Design review of an antibody Fv against bacterial thioredoxin

The target was bacterial thioredoxin, a small protein that reduces disulfide bonds.

Target sequence: MVIKITSVEQFDELINKNKVLVDFYADWCPPCRMIAPILEDVAKEVNNGVVIAKVDVDAHGSIAGRYNIFSIPTMILFEKGKEVRKQVGILPKDRLIAFIG

Starting heavy and light chains: VH: DVQLQESGPSLVKPSQTLSLTCSVTGDSITGGFWSWIRKFPGNRLEYMGYVYNEDITVYNPSLKSRISITRDTSKNQYYLDLNSVTTEDTATYYCANAMLQYWGQGTLVTVSA VL: DIVLTQSPATLSVTPGNSVSLSCRASQSIKKKLHWYQQKSHESPRLLIKANGSRASGIPSRFSGSGSGTDFTLSINSVETEDFGMYFCQQRSIKTFTFGGGTKLEIK

Folding the sequences together gives this model.
Amino acid sequence: MVIKITSVEQFDELINKNKVLVDFYADWCPPCRMIAPILEDVAKEVNNGVVIAKVDVDAHGSIAGRYNIFSIPTMILFEKGKEVRKQVGILPKDRLIAFIG
Amino acid sequence: DVQLQESGPSLVKPSQTLSLTCSVTGDSITGGFWSWIRKFPGNRLEYMGYVYNEDITVYNPSLKSRISITRDTSKNQYYLDLNSVTTEDTATYYCANAMLQYWGQGTLVTVSA
Amino acid sequence: DIVLTQSPATLSVTPGNSVSLSCRASQSIKKKLHWYQQKSHESPRLLIKANGSRASGIPSRFSGSGSGTDFTLSINSVETEDFGMYFCQQRSIKTFTFGGGTKLEIK
Repeated sequence: MVIKITSVEQFDELINKNKVLVDFYADWCPPCRMIAPILEDVAKEVNNGVVIAKVDVDAHGSIAGRYNIFSIPTMILFEKGKEVRKQVGILPKDRLIAFIG
Repeated sequence: DVQLQESGPSLVKPSQTLSLTCSVTGDSITGGFWSWIRKFPGNRLEYMGYVYNEDITVYNPSLKSRISITRDTSKNQYYLDLNSVTTEDTATYYCANAMLQYWGQGTLVTVSA
Repeated sequence: DIVLTQSPATLSVTPGNSVSLSCRASQSIKKKLHWYQQKSHESPRLLIKANGSRASGIPSRFSGSGSGTDFTLSINSVETEDFGMYFCQQRSIKTFTFGGGTKLEIK
């Protein structure tokens, strides 16, 4: 299940307590819509304590600004509250699973 | 960081095709959205459209029959083609990323007989 | 299509005073309105992101507010470098549209 971020406080709690893959997106972004089902599939397969979340950059400009999100979709892997890896653009499912590590 | 620069003719005759290039440096254009915007002499801005790849483009409906936005990732460039121009297409043309944070300097294109 | 109507078209102000610029949408866009500044001979610059947050490097005297159809850009204590054009913008699946602009000029 992909968690839709609804507040900065929720976002901060998630990334500090979990290994989190965060998808930065917007509603107007066609490739963001293309990756959405892929992320749901990945969320079903990663059962080892990895959380999948998404952030609407038009609703949470402060979060997007914090991580310099200039293009979408962008995925960031967080561990212990810190950005570990960043991927701009879509990936096929197998590459996305490998990105998570 | 990311820099955009427009290039192309400054004068185009009516009924011809206006063709512009945006050169992007500081990052790859692959995986991003790349826009064209124009500003008319009366200071009105018009969003023209964006390209993501060969299958995904979005155009302003008012321009849909005349506009093409394409890219060449090997040159890290994207392009505007606007067909059948009239004097009403005289404007300053800007390239920008789709989140409109990085803009080129703009290039004035005059459509005149 | 979503039409954005900006008012006033021109706003004359003495530096040091505060101003409010209006943008009205023809239908609800929730909080998804962006503000841009364009000074003479420069490219547009993003000021305010959709949720009312300032873009990087934008002074705290700029703020955005509003929701639904009525939005306001406020400039507290206008400085001489603030004169120029201000545009609002919305982003929808079909297209992005700009308002007609407000010219902020010295009184």

The site centered on the target's Trp28, Cys29, Pro30 and Pro31 and its loop from Ile69 to Pro73, with Asp27, Asp56 and Asp58 forming an acidic flank. Numbering is sequential along each chain, and binder residues are labeled heavy or light. Every structure and outcome here was computed, and none was measured in a laboratory. Each trial was made on the baseline, the best design up to that point, and compared with it.

1. The bottom line on heavy Gly31Leu with light Phe96Leu was much better predicted binding. The glycine had only grazed the target, whereas leucine gave CDR-H1 a hydrophobic contact with target Val88. Light Leu96 kept the phenylalanine's contact with target Trp28. The backbone of heavy Gly32 gained a hydrogen bond to target Ser71, while heavy Tyr50 and Asn97 lost theirs to the target backbone. Neither change could be credited alone, and both entered the baseline.

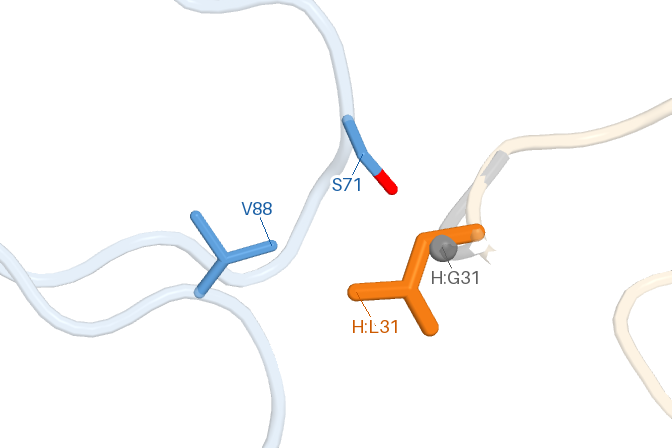
Heavy Gly31Leu near target Ser71 and Val88, with the old binder laid onto the new pose, the old side chain gray, the new one orange and target residues blue. Dashes in these pictures mark polar contacts in a single prediction; the text counts only contacts that most of the models share.

2. Predicted affinity following heavy Met99Leu fell sharply. This CDR-H3 methionine had lain against target Val57, Ile69, Phe70, Ser71 and Ile72, and with leucine no reliable pose emerged. A long, flexible side chain probably fitted this surface better than a shorter, branched one. Methionine stayed.

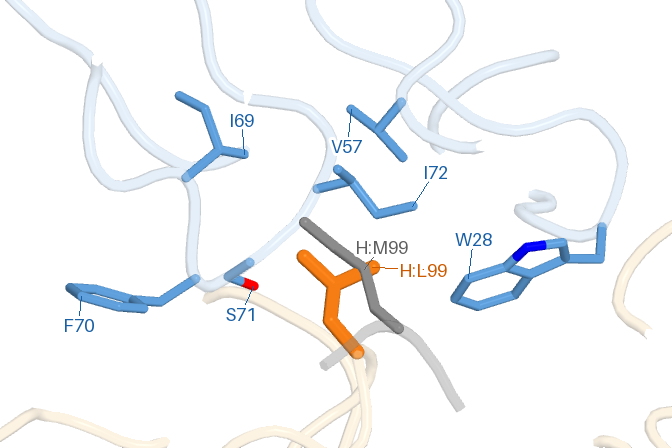
Heavy Met99Leu with target Trp28, Val57 and Ile69 to Ile72.

3. The verdict on light Ser92Tyr with light Lys94Glu was improved predicted binding. In CDR-L3, light residue 92 only brushed target Asp27 and Trp28 before and after, and light residue 94 stayed against target Pro30. These contacts did not explain the gain, though glutamate might have suited nearby target Arg33 better than lysine did. Both changes were carried forward.

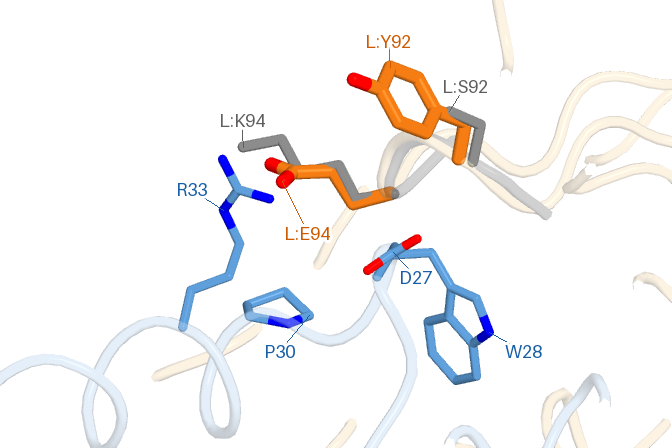
Light Lys94Glu and Ser92Tyr with target Asp27, Trp28, Pro30 and Arg33.

4. For heavy Met99Phe with light Leu96Trp, the bottom line was far poorer predicted binding. Heavy Phe99 touched target Trp28, Phe70 and Ile72 but gave up Val57, Ile69 and Ser71. Light Trp96 remained on target Trp28, while heavy Tyr50 lost contact with it. The two larger rings may have crowded that tryptophan, and neither was kept.

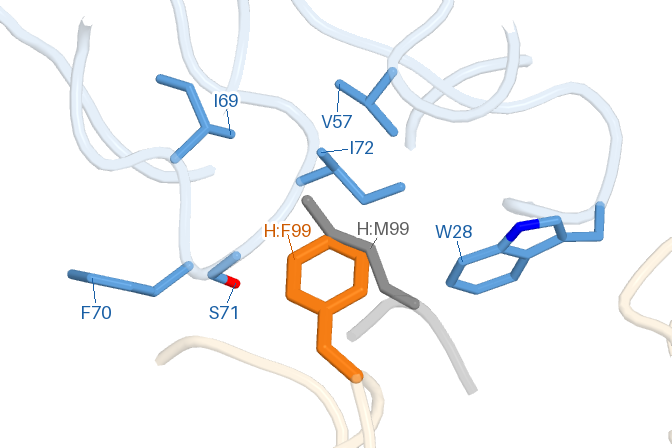
Heavy Met99Phe with target Trp28, Val57 and Ile69 to Ile72.

5. Modelled affinity after light Ile93Thr was essentially maintained. Both side chains lay at the fringe of target Trp28, so a smaller, more polar residue apparently cost little there. The baseline kept isoleucine.

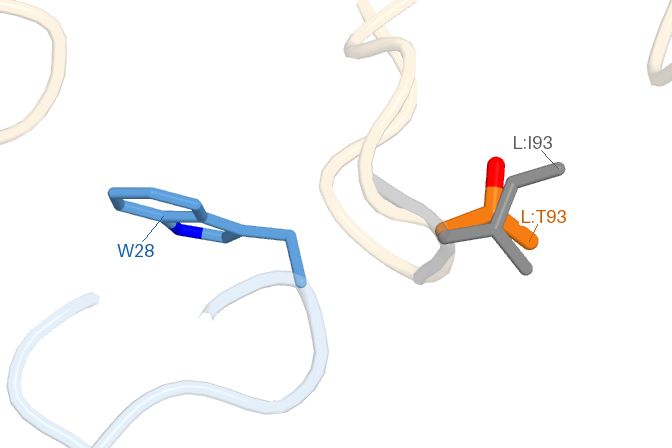
Light Ile93Thr beside target Trp28.

6. The verdict on heavy Tyr52Trp with light Ile93Thr was greatly reduced predicted binding. Tryptophan kept the tyrosine's contact with target Pro31, but heavy Ile56, also in CDR-H2, came away from target Pro30 and Pro31. Light Thr93 again only grazed target Trp28. Because it had been neutral alone, the bulkier heavy Trp52 was the likely cause. Both were dropped.

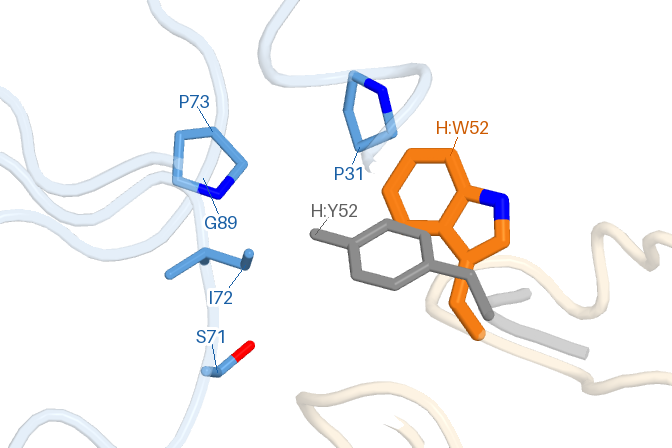
Heavy Tyr52Trp with target Pro31, Ser71, Ile72, Pro73 and Gly89.

7. The bottom line on heavy Leu100Tyr was about the same predicted binding. Tyrosine retained the leucine's contact with target Phe70, reached target Ile69 and hydrogen-bonded to its backbone. Light Arg91 meanwhile stopped packing against target Asp58, which may have offset those additions. Leucine remained in the baseline.

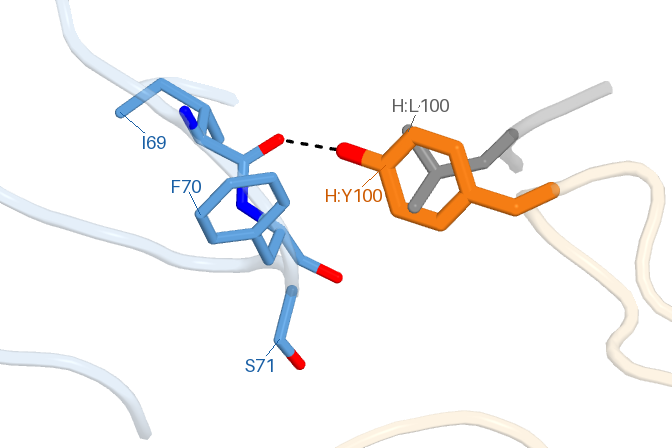
Heavy Leu100Tyr with target Ile69, Phe70 and Ser71.

8. Computed affinity following heavy Tyr50Arg decreased steeply. Arginine rested on target Trp28 as tyrosine had, and added a hydrogen bond to its backbone. Heavy Glu54 gained another to the backbone of target Ile90, but heavy Phe33 left target Cys29 and Pro31, and the backbone bond to target Ser71 moved from heavy Gly32 to Phe33. New polar contacts apparently could not make up for disturbed aromatic packing, and tyrosine was retained.

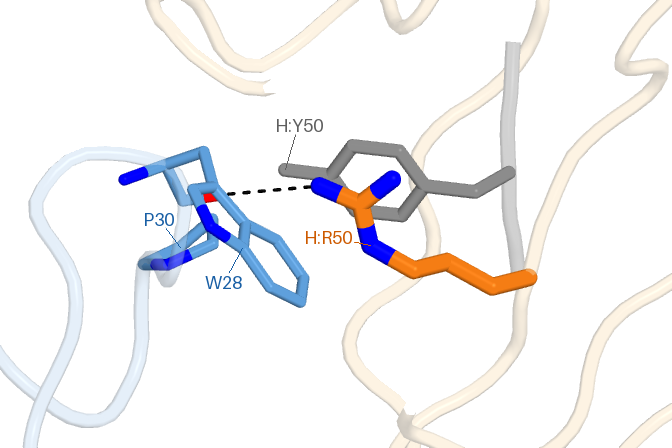
Heavy Tyr50Arg with target Trp28 and Pro30.

9. The verdict on light His34Tyr with light Glu94Ile was much weaker predicted binding. Light Tyr34 added a hydrogen bond to target Asp58, which histidine had simply leaned on, and light residue 94 shifted from target Pro30 to Trp28. Heavy Phe33 lost target Trp28, and heavy Met99 lost target Ile69 and Ser71. That loosened packing may have outweighed the new bond, but the changes could not be separated. Neither was adopted.

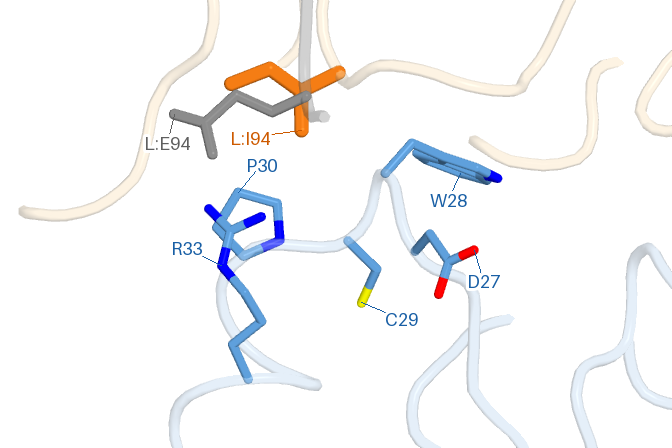
Light Glu94Ile with target Asp27 to Pro30 and Arg33.

10. For light Ala50Tyr, the bottom line was far poorer predicted binding. This CDR-L2 alanine had sat close enough to target Asp58 for a hydrogen bond between their backbones. Tyrosine touched target Asp58 and Ala59 but lost that bond, and light Asn51 lost its packing and hydrogen bond with target Ala59. The ring probably held the loop too far away, and alanine stayed.

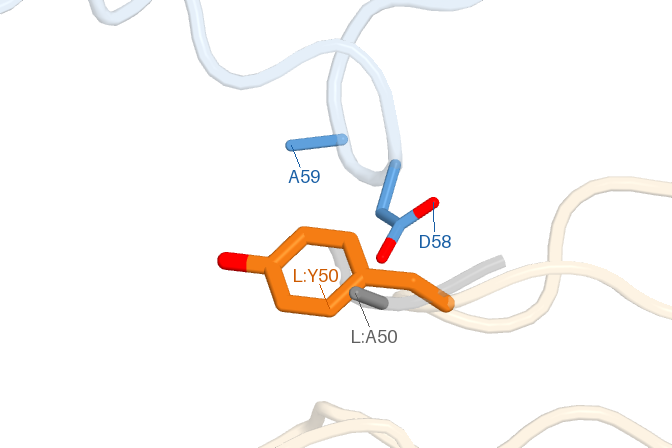
Light Ala50Tyr with target Asp58 and Ala59.

11. Predicted affinity after heavy Asp27Gly with light Arg91Glu dropped sharply, and the complex could not be modelled with confidence. Heavy Asp27 had scarcely reached target Phe70, whereas light Arg91 had rested on target Trp28 and formed a salt bridge with target Asp58. Placing a negative charge against that aspartate was the likelier problem, although it was not tested alone. Both changes were discarded.

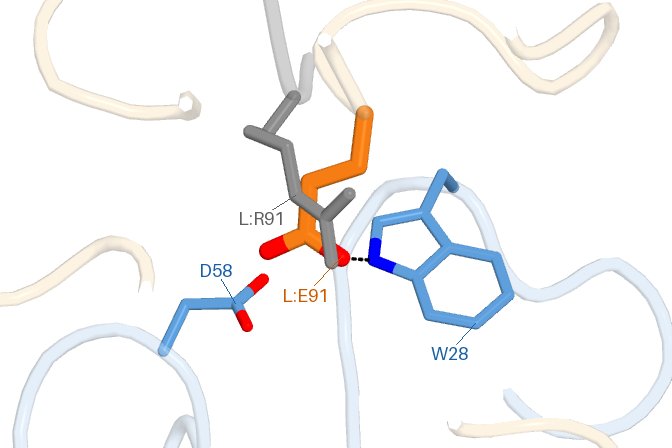
Light Arg91Glu with target Trp28 and Asp58.

12. The verdict on light Glu94Gln was reduced predicted binding. Glutamine has nearly the same shape as glutamate and kept the contact with target Pro30. This suggested that the negative charge mattered, plausibly because of target Arg33, in keeping with the poorer designs containing lysine or isoleucine here. Glutamate was retained.

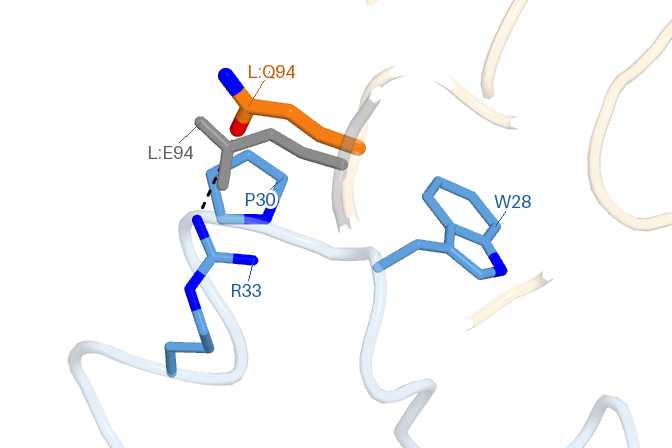
Light Glu94Gln with target Trp28, Pro30 and Arg33.

13. The bottom line on heavy Phe33Ile was much poorer predicted binding. Phenylalanine had spanned target Trp28, Cys29, Pro31 and Ile72, while isoleucine reached only Trp28. Heavy Gly32 lost its bond to target Ser71, and heavy Ile56 left target Pro31, although light His34 gained a bond to the backbone of target Asp58. The broad ring seemed necessary to fill this hydrophobic patch, and it stayed.

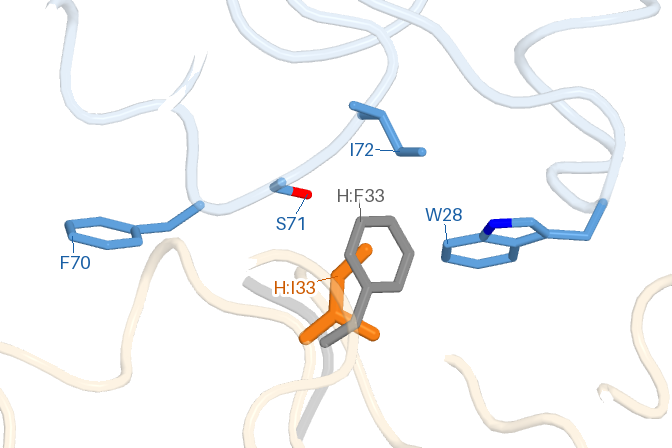
Heavy Phe33Ile with target Trp28, Phe70, Ser71 and Ile72, with the old binder laid onto the new pose.

14. Computed affinity following heavy Val58Tyr with light Ile93Met decreased greatly. The original residues had been marginal, heavy Val58 beside target Pro30 and light Ile93 beside target Trp28. The variant gave no dependable pose, so contacts could not explain the loss or assign it to either change. Neither was carried forward.

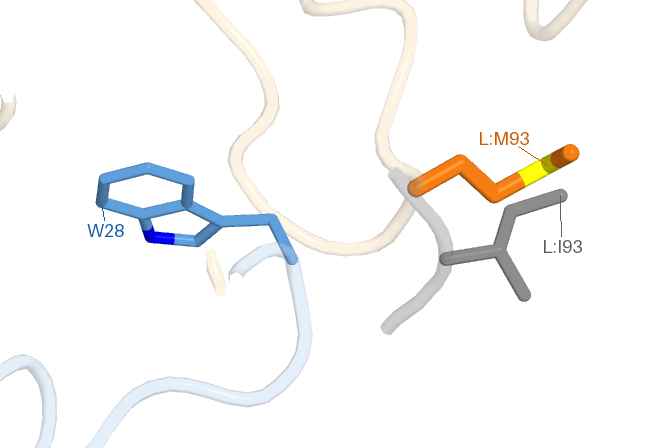
Light Ile93Met beside target Trp28.

15. The verdict on heavy Leu100Arg was improved predicted binding. Arginine lay against target Phe70, as leucine and tyrosine had, and its cationic group can interact favorably with an aromatic ring. The remaining contacts did not explain the gain: heavy Phe33 lost target Cys29, heavy Met99 lost target Val57 and Ile69, and light Lys30 approached the like-charged target Lys4. The change entered the baseline.

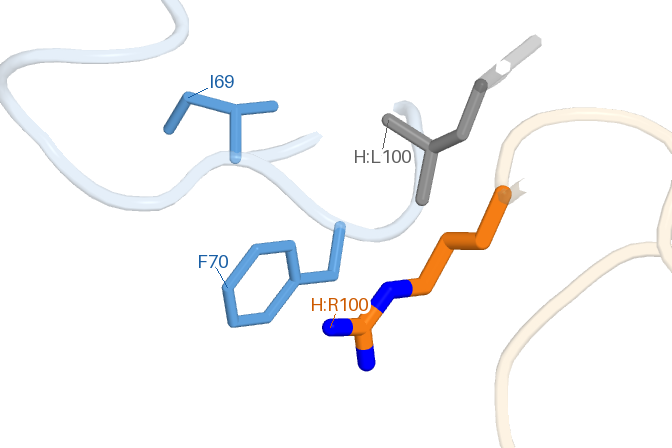
Heavy Leu100Arg with target Ile69 and Phe70.

The best design overall came from trial 15 and carried heavy Gly31Leu and Leu100Arg with light Ser92Tyr, Lys94Glu and Phe96Leu. It was predicted to bind far better than the start, with a confidently modelled interface.

Final heavy and light chains: VH: DVQLQESGPSLVKPSQTLSLTCSVTGDSITLGFWSWIRKFPGNRLEYMGYVYNEDITVYNPSLKSRISITRDTSKNQYYLDLNSVTTEDTATYYCANAMRQYWGQGTLVTVSA VL: DIVLTQSPATLSVTPGNSVSLSCRASQSIKKKLHWYQQKSHESPRLLIKANGSRASGIPSRFSGSGSGTDFTLSINSVETEDFGMYFCQQRYIETLTFGGGTKLEIK

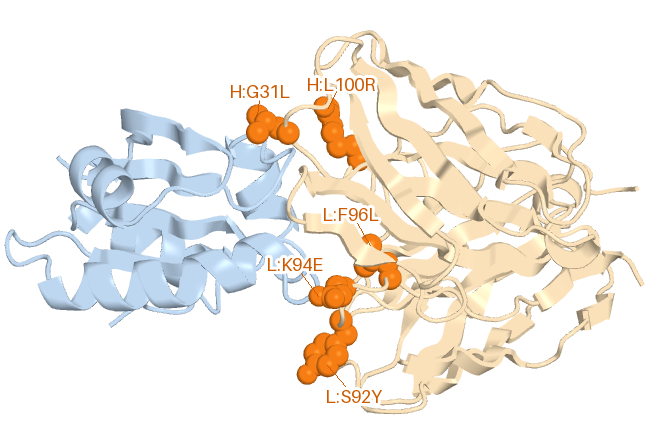
The whole final complex, with the target pale blue, the binder pale orange and side chains that differ from the start as orange spheres.

The predictions favored close hydrophobic packing around target Trp28, Pro31 and Ile72, supplied by aromatic heavy Phe33, Tyr50 and Tyr52 and flexible heavy Met99. Target Phe70 was best served by arginine at heavy 100. Heavy Leu31 on target Val88 and light Leu96 on target Trp28 were favored as a pair.

Around that core, the preferred design had complementary charges: light Glu94 formed a salt bridge with target Arg33, and light Lys32 with target Asp27 and Asp56. It also kept light Arg91 on target Trp28 and the small light Ala50 against target Asp58.

The predictions argued against extra bulk at light 50 or heavy 52, replacing the ring at heavy 33 or 50, leucine at heavy 99, removing the charge at light 94 and, less certainly, an acid at light 91. Added hydrogen bonds brought no predicted benefit when the packing of heavy Phe33 was disturbed along with them.